# Designing a minibinder against dephospho-CoA kinase

The target was a Eubacteriales dephospho-CoA kinase, the enzyme that completes coenzyme A synthesis. Its site spanned several helices and neighboring loops, one rich in glycine.

Target sequence: MMQNNIKVLGITGGIGSGKSAVLRYISTKKGTYIVEADALAKSLMSCGTELYKDIVDAFGNDILCEDGSFDREKFGKIVFADSEKLKKLNSLVHPSVKNHIKGLIKEAKEGTLLNSRDEKISLFVIEAALLIEDGYKKICDKICYIYADRDIRIERLRDGRGYSKEKSISVMNSQKSDDFYKDNTEYLVDNSGDLERTKAYVDDMIMELFG

Starting binder, 70 residues: DDDEFYNLVLILYNLSDDESEEEFVEFLISLFEEVDSEEFKEFLEEKGYGDDPEDIKDFLEELVAYVFSD

Predicted structure:
Amino acid sequence: MMQNNIKVLGITGGIGSGKSAVLRYISTKKGTYIVEADALAKSLMSCGTELYKDIVDAFGNDILCEDGSFDREKFGKIVFADSEKLKKLNSLVHPSVKNHIKGLIKEAKEGTLLNSRDEKISLFVIEAALLIEDGYKKICDKICYIYADRDIRIERLRDGRGYSKEKSISVMNSQKSDDFYKDNTEYLVDNSGDLERTKAYVDDMIMELFG
Amino acid sequence: DDDEFYNLVLILYNLSDDESEEEFVEFLISLFEEVDSEEFKEFLEEKGYGDDPEDIKDFLEELVAYVFSD
Repeated sequence: MMQNNIKVLGITGGIGSGKSAVLRYISTKKGTYIVEADALAKSLMSCGTELYKDIVDAFGNDILCEDGSFDREKFGKIVFADSEKLKKLNSLVHPSVKNHIKGLIKEAKEGTLLNSRDEKISLFVIEAALLIEDGYKKICDKICYIYADRDIRIERLRDGRGYSKEKSISVMNSQKSDDFYKDNTEYLVDNSGDLERTKAYVDDMIMELFG
Repeated sequence: DDDEFYNLVLILYNLSDDESEEEFVEFLISLFEEVDSEEFKEFLEEKGYGDDPEDIKDFLEELVAYVFSD
């Protein structure tokens, strides 16, 4: 039995920090495999999955459309109205996503998972909006905080999402502080400046991760 | 707990297809206005929001922006 040595890197950051650009650059590195946990959660809730079946078993057919897809309005009303049902839903979804990711990591370690370039995986990347909050620290070897100056984030949110300065500030203030992220991560990539500076931060981080 | 409503928003977003951020906020407004939840009202109050329609909209926009990543 052959083992493939890999590193598992978590990526997180606040709104407007530019995580997509950083992930895009990381993806150019040899042997990378990127999981966006939120997109994975979406695919795992599709009709016919194990998670789909577990949810239907727990909540009954009343949450379904005629075609078997989830009726978002009915489902939302049921779980929003009853905190115990909301807790039940979360107890099904979060472990399912984590278990699927752990399975992919196992395949990467066994050398059976290939990326889109047919490369064996050396760098397994997990990105999630609530990475730290959802307890991914135990799964990751290291976590990287994608940082950007508040002024830069405000500008990016205005240009990309049409947010007012007031809305951008309100949303940024609702998220965890810089200190929270710095206290819970091992790496910081400063994405405030030009792309070449950001690439240098990423390259240094990857060198240290594998050192 | 505070993360439950953030996670609900994320789960409901995962059930959507080809929905803009603005369309999703309108869906949440409709959903949260139709259902009378004491836990949600307490959560709004803890966050410093009132229960009038404009405050609910502002809070839901904040939640939706929180779970969206760039």

All structures were computed, and every binding outcome was inferred from them, with nothing measured. Each step applied changes to the working design, the best binder so far, and was judged against it.

## Step 1

The changes were p.Asn14Leu, p.Glu45Lys and p.Asp52Ser. Asn14 in helix 1 touched target Lys42; the other positions lacked steady contacts. The predicted verdict was neutral for binding, and the working design stood. Leu14 reached target Asp38 as well as Lys42, but a nonpolar side chain probably offered these charged neighbors little.

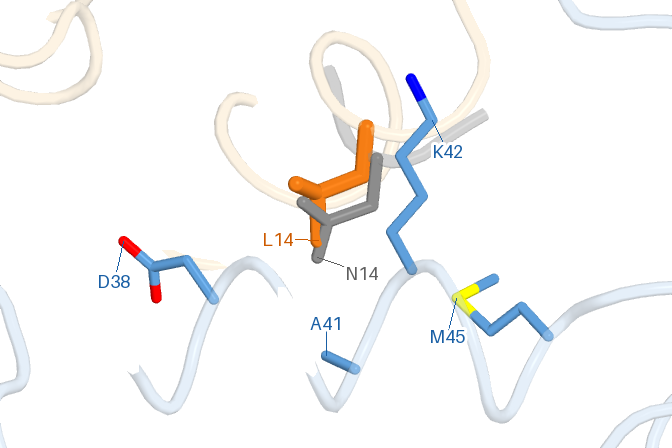
The p.Asn14Leu change near target Asp38 and Lys42, with the old side chain gray, the new one orange and target residues blue. Each close-up shows one of several predicted models, with close polar atoms joined by dashes; the text counts only contacts that most of the models share.

## Step 2

Two loop changes followed, p.Ser16Gly and p.Val35Thr. Ser16 contacted target Lys42 and Arg72, while Val35 lay against target Lys77, Phe80 and Ala81. The pair seemed to enhance predicted affinity and was kept. Thr35 retained Lys77 and Ala81, while Gly16 largely withdrew. New hydrogen bonds joined binder Asn7 to target Asp134 and the binder's Leu12 backbone to Arg72, suggesting that helix 1 had settled differently.

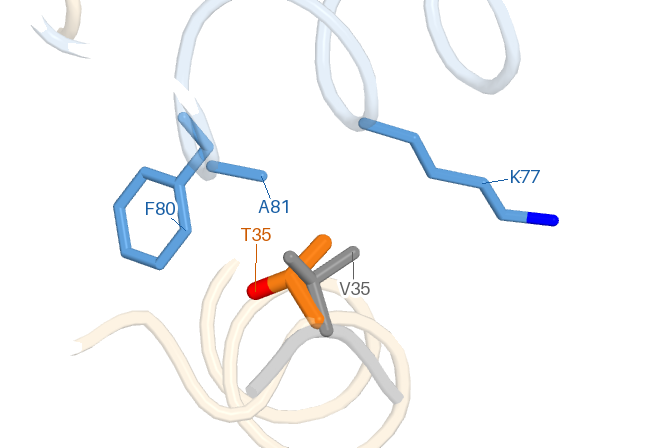
The p.Val35Thr change beside target Lys77, Phe80 and Ala81.

## Step 3

This step combined p.Phe5Tyr in helix 1 with p.Phe32Tyr and p.Glu34Met in helix 2. Both phenylalanines touched target Phe80, and Glu34 paired with target Lys77 near the like-charged Glu73. For modelled binding, the set was inconsequential and was not kept. The tyrosines preserved the ring contacts. Met34 touched Glu73 and Lys77, perhaps shedding repulsion and attraction in similar measure.

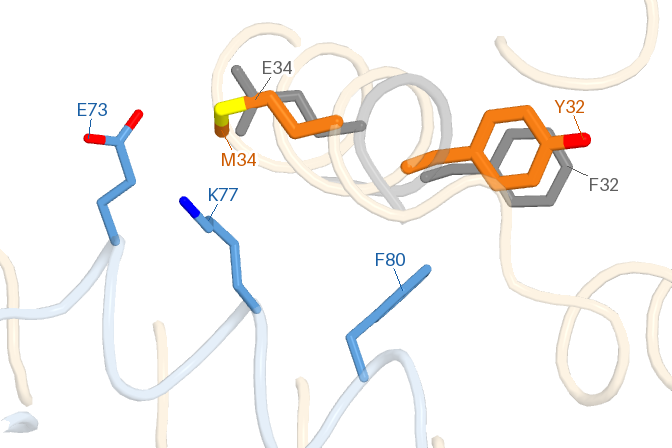
The p.Glu34Met and p.Phe32Tyr changes with target Glu73, Lys77 and Phe80.

## Step 4

Helix 1 received p.Leu8Ala and p.Leu10Phe, and helix 2 p.Glu21Trp. Leu8 touched target Val79, Phe80 and Leu86, Leu10 met target Asp38 and Leu130, and Glu21 hydrogen-bonded to target Tyr163. The variant gave a predicted affinity loss and was dropped. Ala8 only grazed the surface, Phe10 exchanged Leu130 for target Ala41, and Trp21 moved to target Arg161. The lost hydrogen bond or added bulk may have contributed.

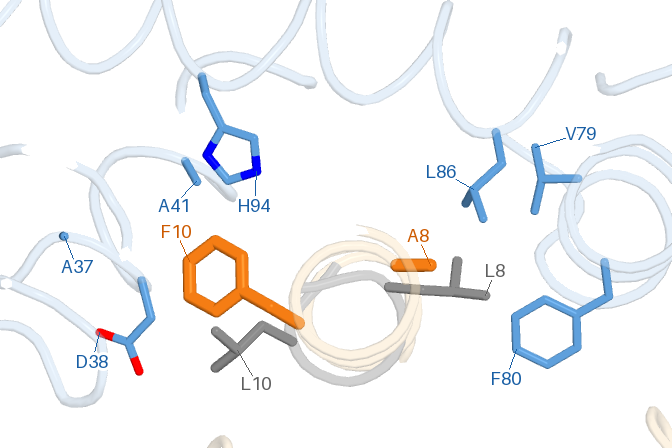
The p.Leu8Ala and p.Leu10Phe changes with target Asp38, Phe80 and Leu86.

## Step 5

Next came p.Phe24Gln in helix 2 and p.Ala65Trp in helix 4. Phe24 rested against target Arg72, and Ala65 against target Tyr163 and Val171. The computed verdict was destabilizing for binding, so neither stayed. Gln24 hydrogen-bonded to Arg72, and Trp65 reached target Ile15, Gly16, Leu157 and Arg161. Binder Glu21 lost Tyr163, suggesting that the large indole disturbed its surroundings.

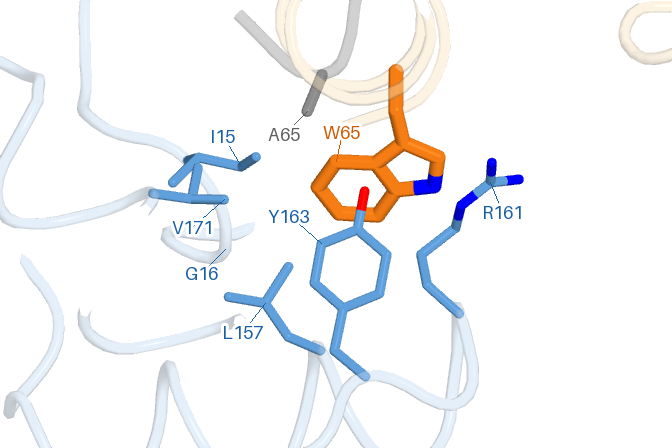
The p.Ala65Trp change among target Ile15, Arg161, Tyr163 and Val171.

## Step 6

Here p.Gly16Tyr in a loop accompanied p.Glu39His in helix 3. Gly16 skimmed target Lys42 and Arg72, and Glu39 hydrogen-bonded to target Ser83. The pair seemed to leave predicted affinity intact and was set aside. His39 bonded to the target backbone at Phe80, Asp82 and Ser83. Tyr16 met Arg72, but binder Leu12 and Phe24 lost it, so gains and losses possibly cancelled.

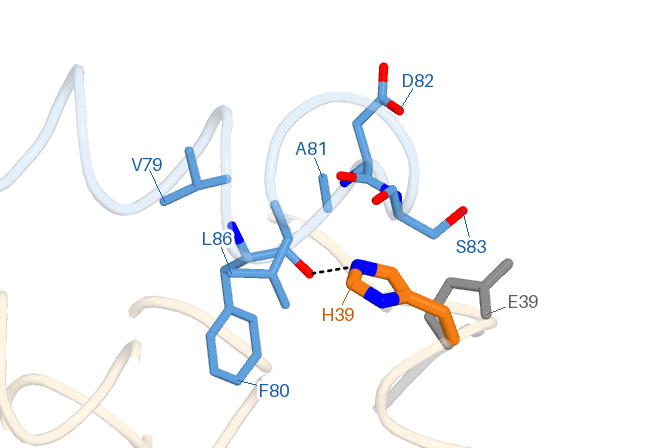
The p.Glu39His change beside target Phe80, Asp82 and Ser83.

## Step 7

The changes were p.Phe5Glu and p.Leu15Met in helix 1, plus p.Ala65Gly. Phe5 touched target Phe80 and Leu86; Leu15, target Phe70, Arg72 and Phe75; and Ala65, target Tyr163 and Val171. For predicted binding, the set was harmful and was discarded. Met15 added target Met45, Gly65 made only faint contact, and Glu5 had no steady partner. Replacing a ring with a charge beside a hydrophobic patch was a plausible cause.

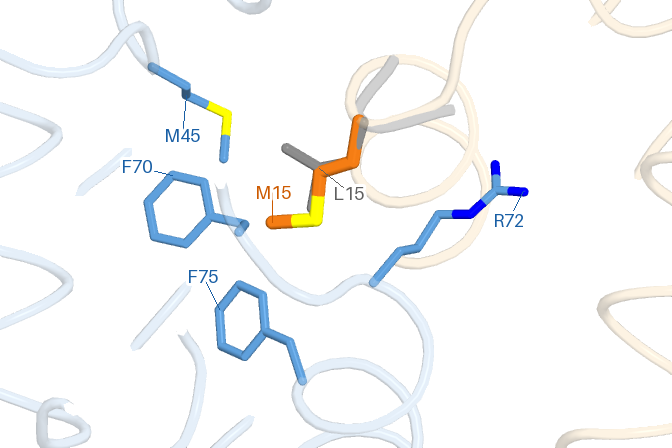
The p.Leu15Met change among target Met45, Phe70, Arg72 and Phe75.

## Step 8

The binder's tail received p.Phe68Leu and p.Asp70Lys. The Phe68 backbone bonded to target Arg161, while Asp70 engaged target Gly16 through Ser20, including a salt bridge to Lys19. The variant gave predicted affinity parity and was not adopted. Leu68 kept the backbone bond. Lys70 paired with target Glu36 and Glu127, which may have compensated for leaving the glycine-rich loop.

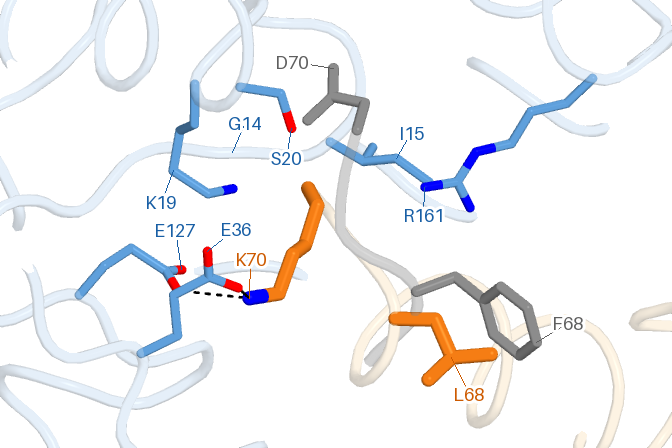
The p.Asp70Lys and p.Phe68Leu changes with target Lys19, Glu36, Glu127 and Arg161.

## Step 9

This step joined p.Leu12Gln in helix 1 to p.Glu61Gly and p.Tyr66Lys in helix 4. Leu12 contacted target Arg72, Glu61 paired with target Lys167, and Tyr66 lay against target Leu130 and Gln175. The predicted verdict was strongly destabilizing for binding, and the working design stood. The variant could not be placed reliably, leaving no contacts to interpret. Removing nonpolar bulk and a salt bridge together may have loosened both helices.

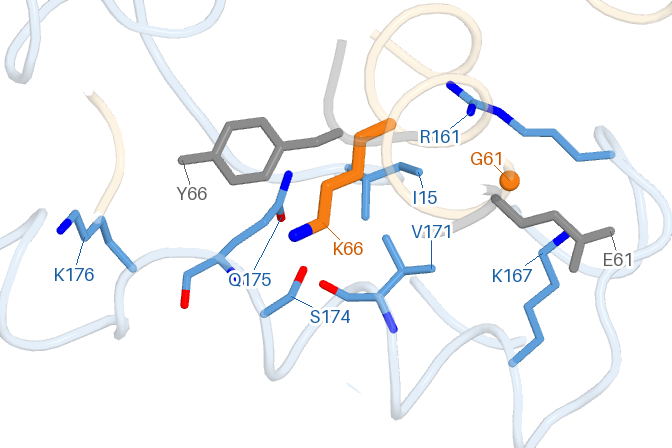
The p.Tyr66Lys and p.Glu61Gly changes laid onto the earlier design's pose, near target Lys167 and Gln175.

## Step 10

Helix 1 received p.Tyr6Ile and p.Leu10Ile. Tyr6 only brushed target Leu130 and Ser174, while Leu10 touched target Asp38 and Leu130. The pair appeared to enhance modelled affinity and was carried forward. Ile6 now sat against Leu130, and Ile10 kept Asp38. A compact aliphatic side chain perhaps suited that leucine better than tyrosine had, though neither change was tested alone.

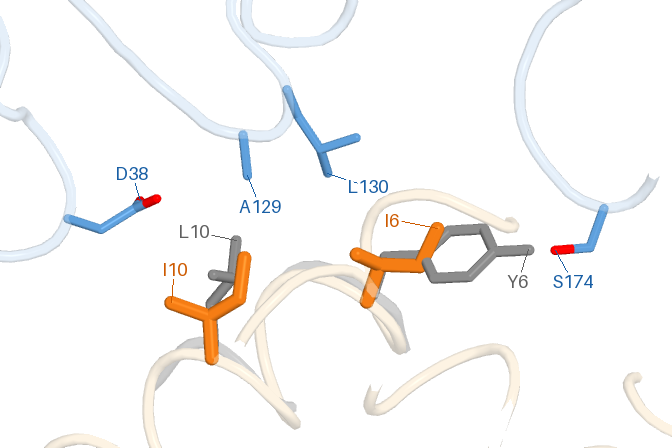
The p.Leu10Ile and p.Tyr6Ile changes beside target Asp38 and Leu130.

## Step 11

Here p.Leu8Ala and p.Ala65Gly returned, with p.Ser69Asn in the tail. Leu8 touched target Val79, Phe80 and Leu86, Ala65 met target Val171, and Ser69 met target Ile15. For predicted binding, the set was beneficial and entered the working design.

Asn69 hydrogen-bonded to target Gly13, Ile15, Lys19 and Gln175, and the Gly65 backbone also bonded to Gln175. Binder Ala8 and Val9 both touched Phe80. Since Ala8 and Gly65 had each appeared in a losing combination, the polar network around Asn69 was a likely contributor, possibly helped by the smaller residues.

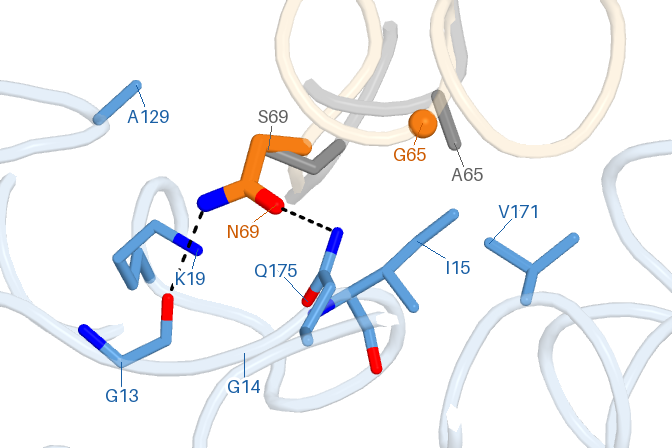
The p.Ser69Asn and p.Ala65Gly changes with target Gly13, Ile15, Lys19 and Gln175.

## Step 12

The changes were p.Asp36Asn, p.Glu39Phe and p.Asn69Phe. Loop residue Asp36 grazed target Ala81, Glu39 touched target Ser83 and Leu86, and Asn69 linked the target's glycine-rich loop to Gln175. The variant gave a large predicted affinity loss and was dropped. Asn36 had no steady partner, Phe39 added target Asp82, and Phe69 scarcely reached target Arg161. Losing the amide's hydrogen bonds probably mattered, as phenylalanine could not replace them.

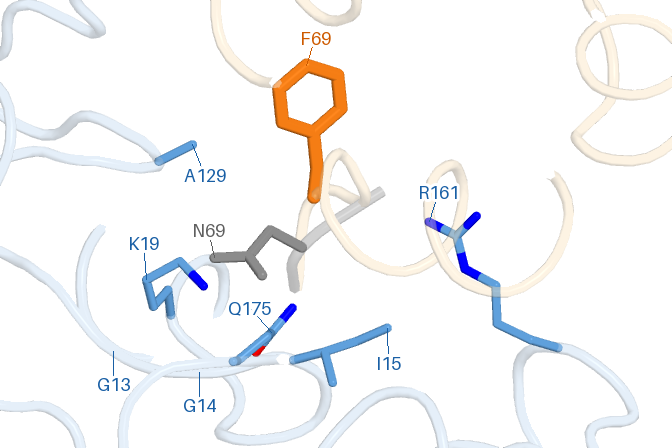
The p.Asn69Phe change with target Gly13, Ile15, Arg161 and Gln175.

## Step 13

Next came p.Val9Arg in helix 1 and p.Phe27Ile in helix 2. Val9 touched target Phe80, and Phe27 lay across target Arg72 and Glu73. The computed verdict was strongly destabilizing for binding, and neither was kept. Arg9 still met Phe80, whereas Ile27 hardly reached Arg72, which also lost its bond to binder Leu12 and its contact with Leu15. Poorer enclosure of Arg72, or charge beside Phe80, could explain the drop.

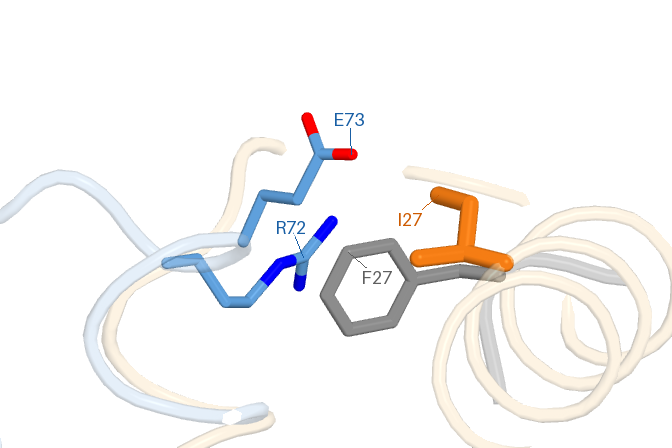
The p.Phe27Ile change beside target Arg72 and Glu73.

## Step 14

This step paired p.Leu12Ile with p.Asp70Asn. Leu12 contacted target Arg72, Gly76 and Phe80, and Asp70 bonded along target Gly16 through Ser20. The pair seemed to diminish predicted affinity and was discarded. Ile12 added target Phe75 but lost the backbone bond to Arg72, while Asn70 kept the loop's hydrogen bonds. Branching near the helix backbone may have hurt, as may removing negative charge without the alternative salt bridges that Lys70 had found.

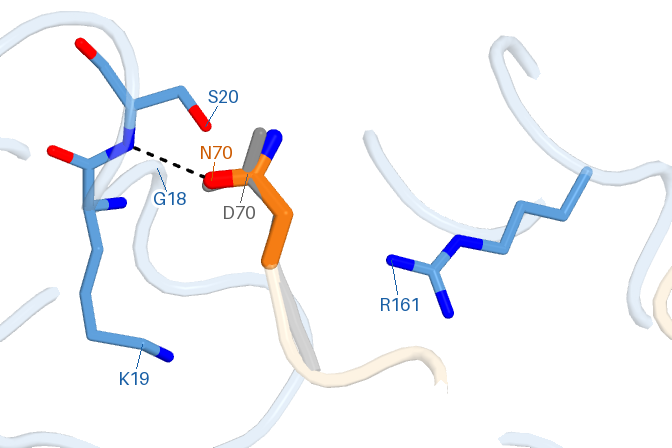
The p.Asp70Asn change beside target Gly18, Lys19 and Ser20.

## Step 15

Helix 1 received p.Phe5Arg and p.Asn7Leu. Phe5 touched target Phe80, and Asn7 hydrogen-bonded to target His94 and Asp134. For modelled binding, the pair was very harmful and was rejected. Arg5 shifted to target Leu86, and Leu7 touched target His94, Leu130 and Asp134 without hydrogen bonds. Each plausibly mismatched its surroundings, placing charge on a nonpolar patch and hydrocarbon among polar partners.

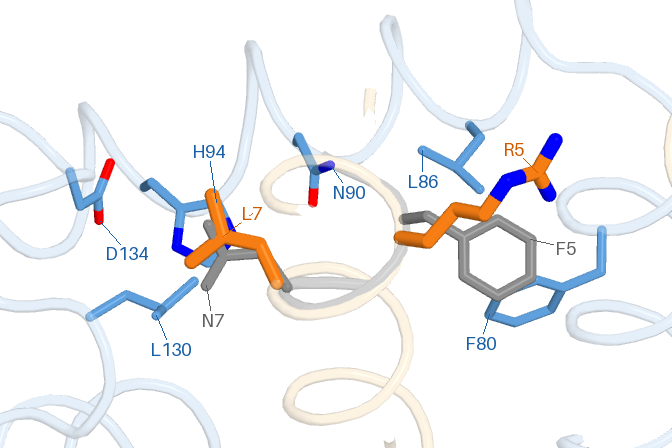
The p.Asn7Leu and p.Phe5Arg changes with target Phe80, Leu86, His94 and Asp134.

## The resulting design

The best design came from step 11 and carried p.Tyr6Ile, p.Leu8Ala, p.Leu10Ile, p.Ser16Gly, p.Val35Thr, p.Ala65Gly and p.Ser69Asn. Its predicted binding was far better than the starting binder's, and its interface was modelled with confidence.

Final sequence: DDDEFINAVIILYNLGDDESEEEFVEFLISLFEETDSEEFKEFLEEKGYGDDPEDIKDFLEELVGYVFND

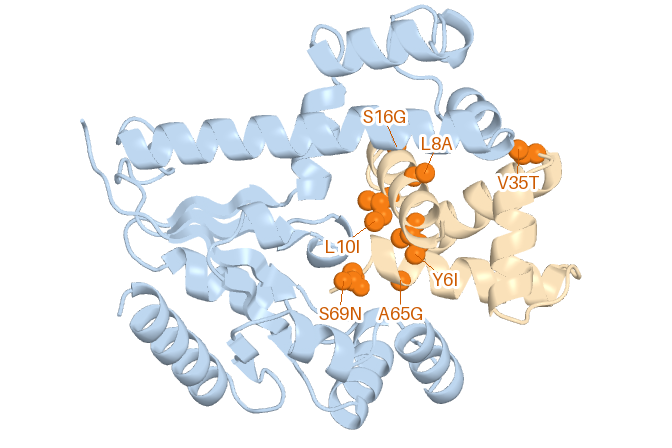
The whole final complex, with the target pale blue, the binder pale orange and side chains differing from the start as orange spheres.

## What this target wants

Because changes always came in groups, preferences at single positions remained inferences. The predictions favored nonpolar cover for target Phe80, from an aromatic ring at binder position 5 together with Ala8, Val9, Leu12, Leu31 and Phe32. They favored surrounding target Arg72 with binder Leu12, Leu15 and Phe27, with Glu19 supplying a countercharge. Binder Ile6 and Tyr66 covered target Leu130, and binder Glu21 and Glu61 paired with target Lys167.

At polar sites, the predictions favored short hydrogen-bonding side chains: binder Asn7 for target His94 and Asp134, and binder Asn69 and Asp70 for the glycine-rich loop, with a small residue at position 65. They disfavored combinations that put charge at binder positions 5 or 9, hydrophobic residues at 7 or 69, or large rings at 10, 21 or 65, and those that replaced Leu12, Phe27 or Tyr66.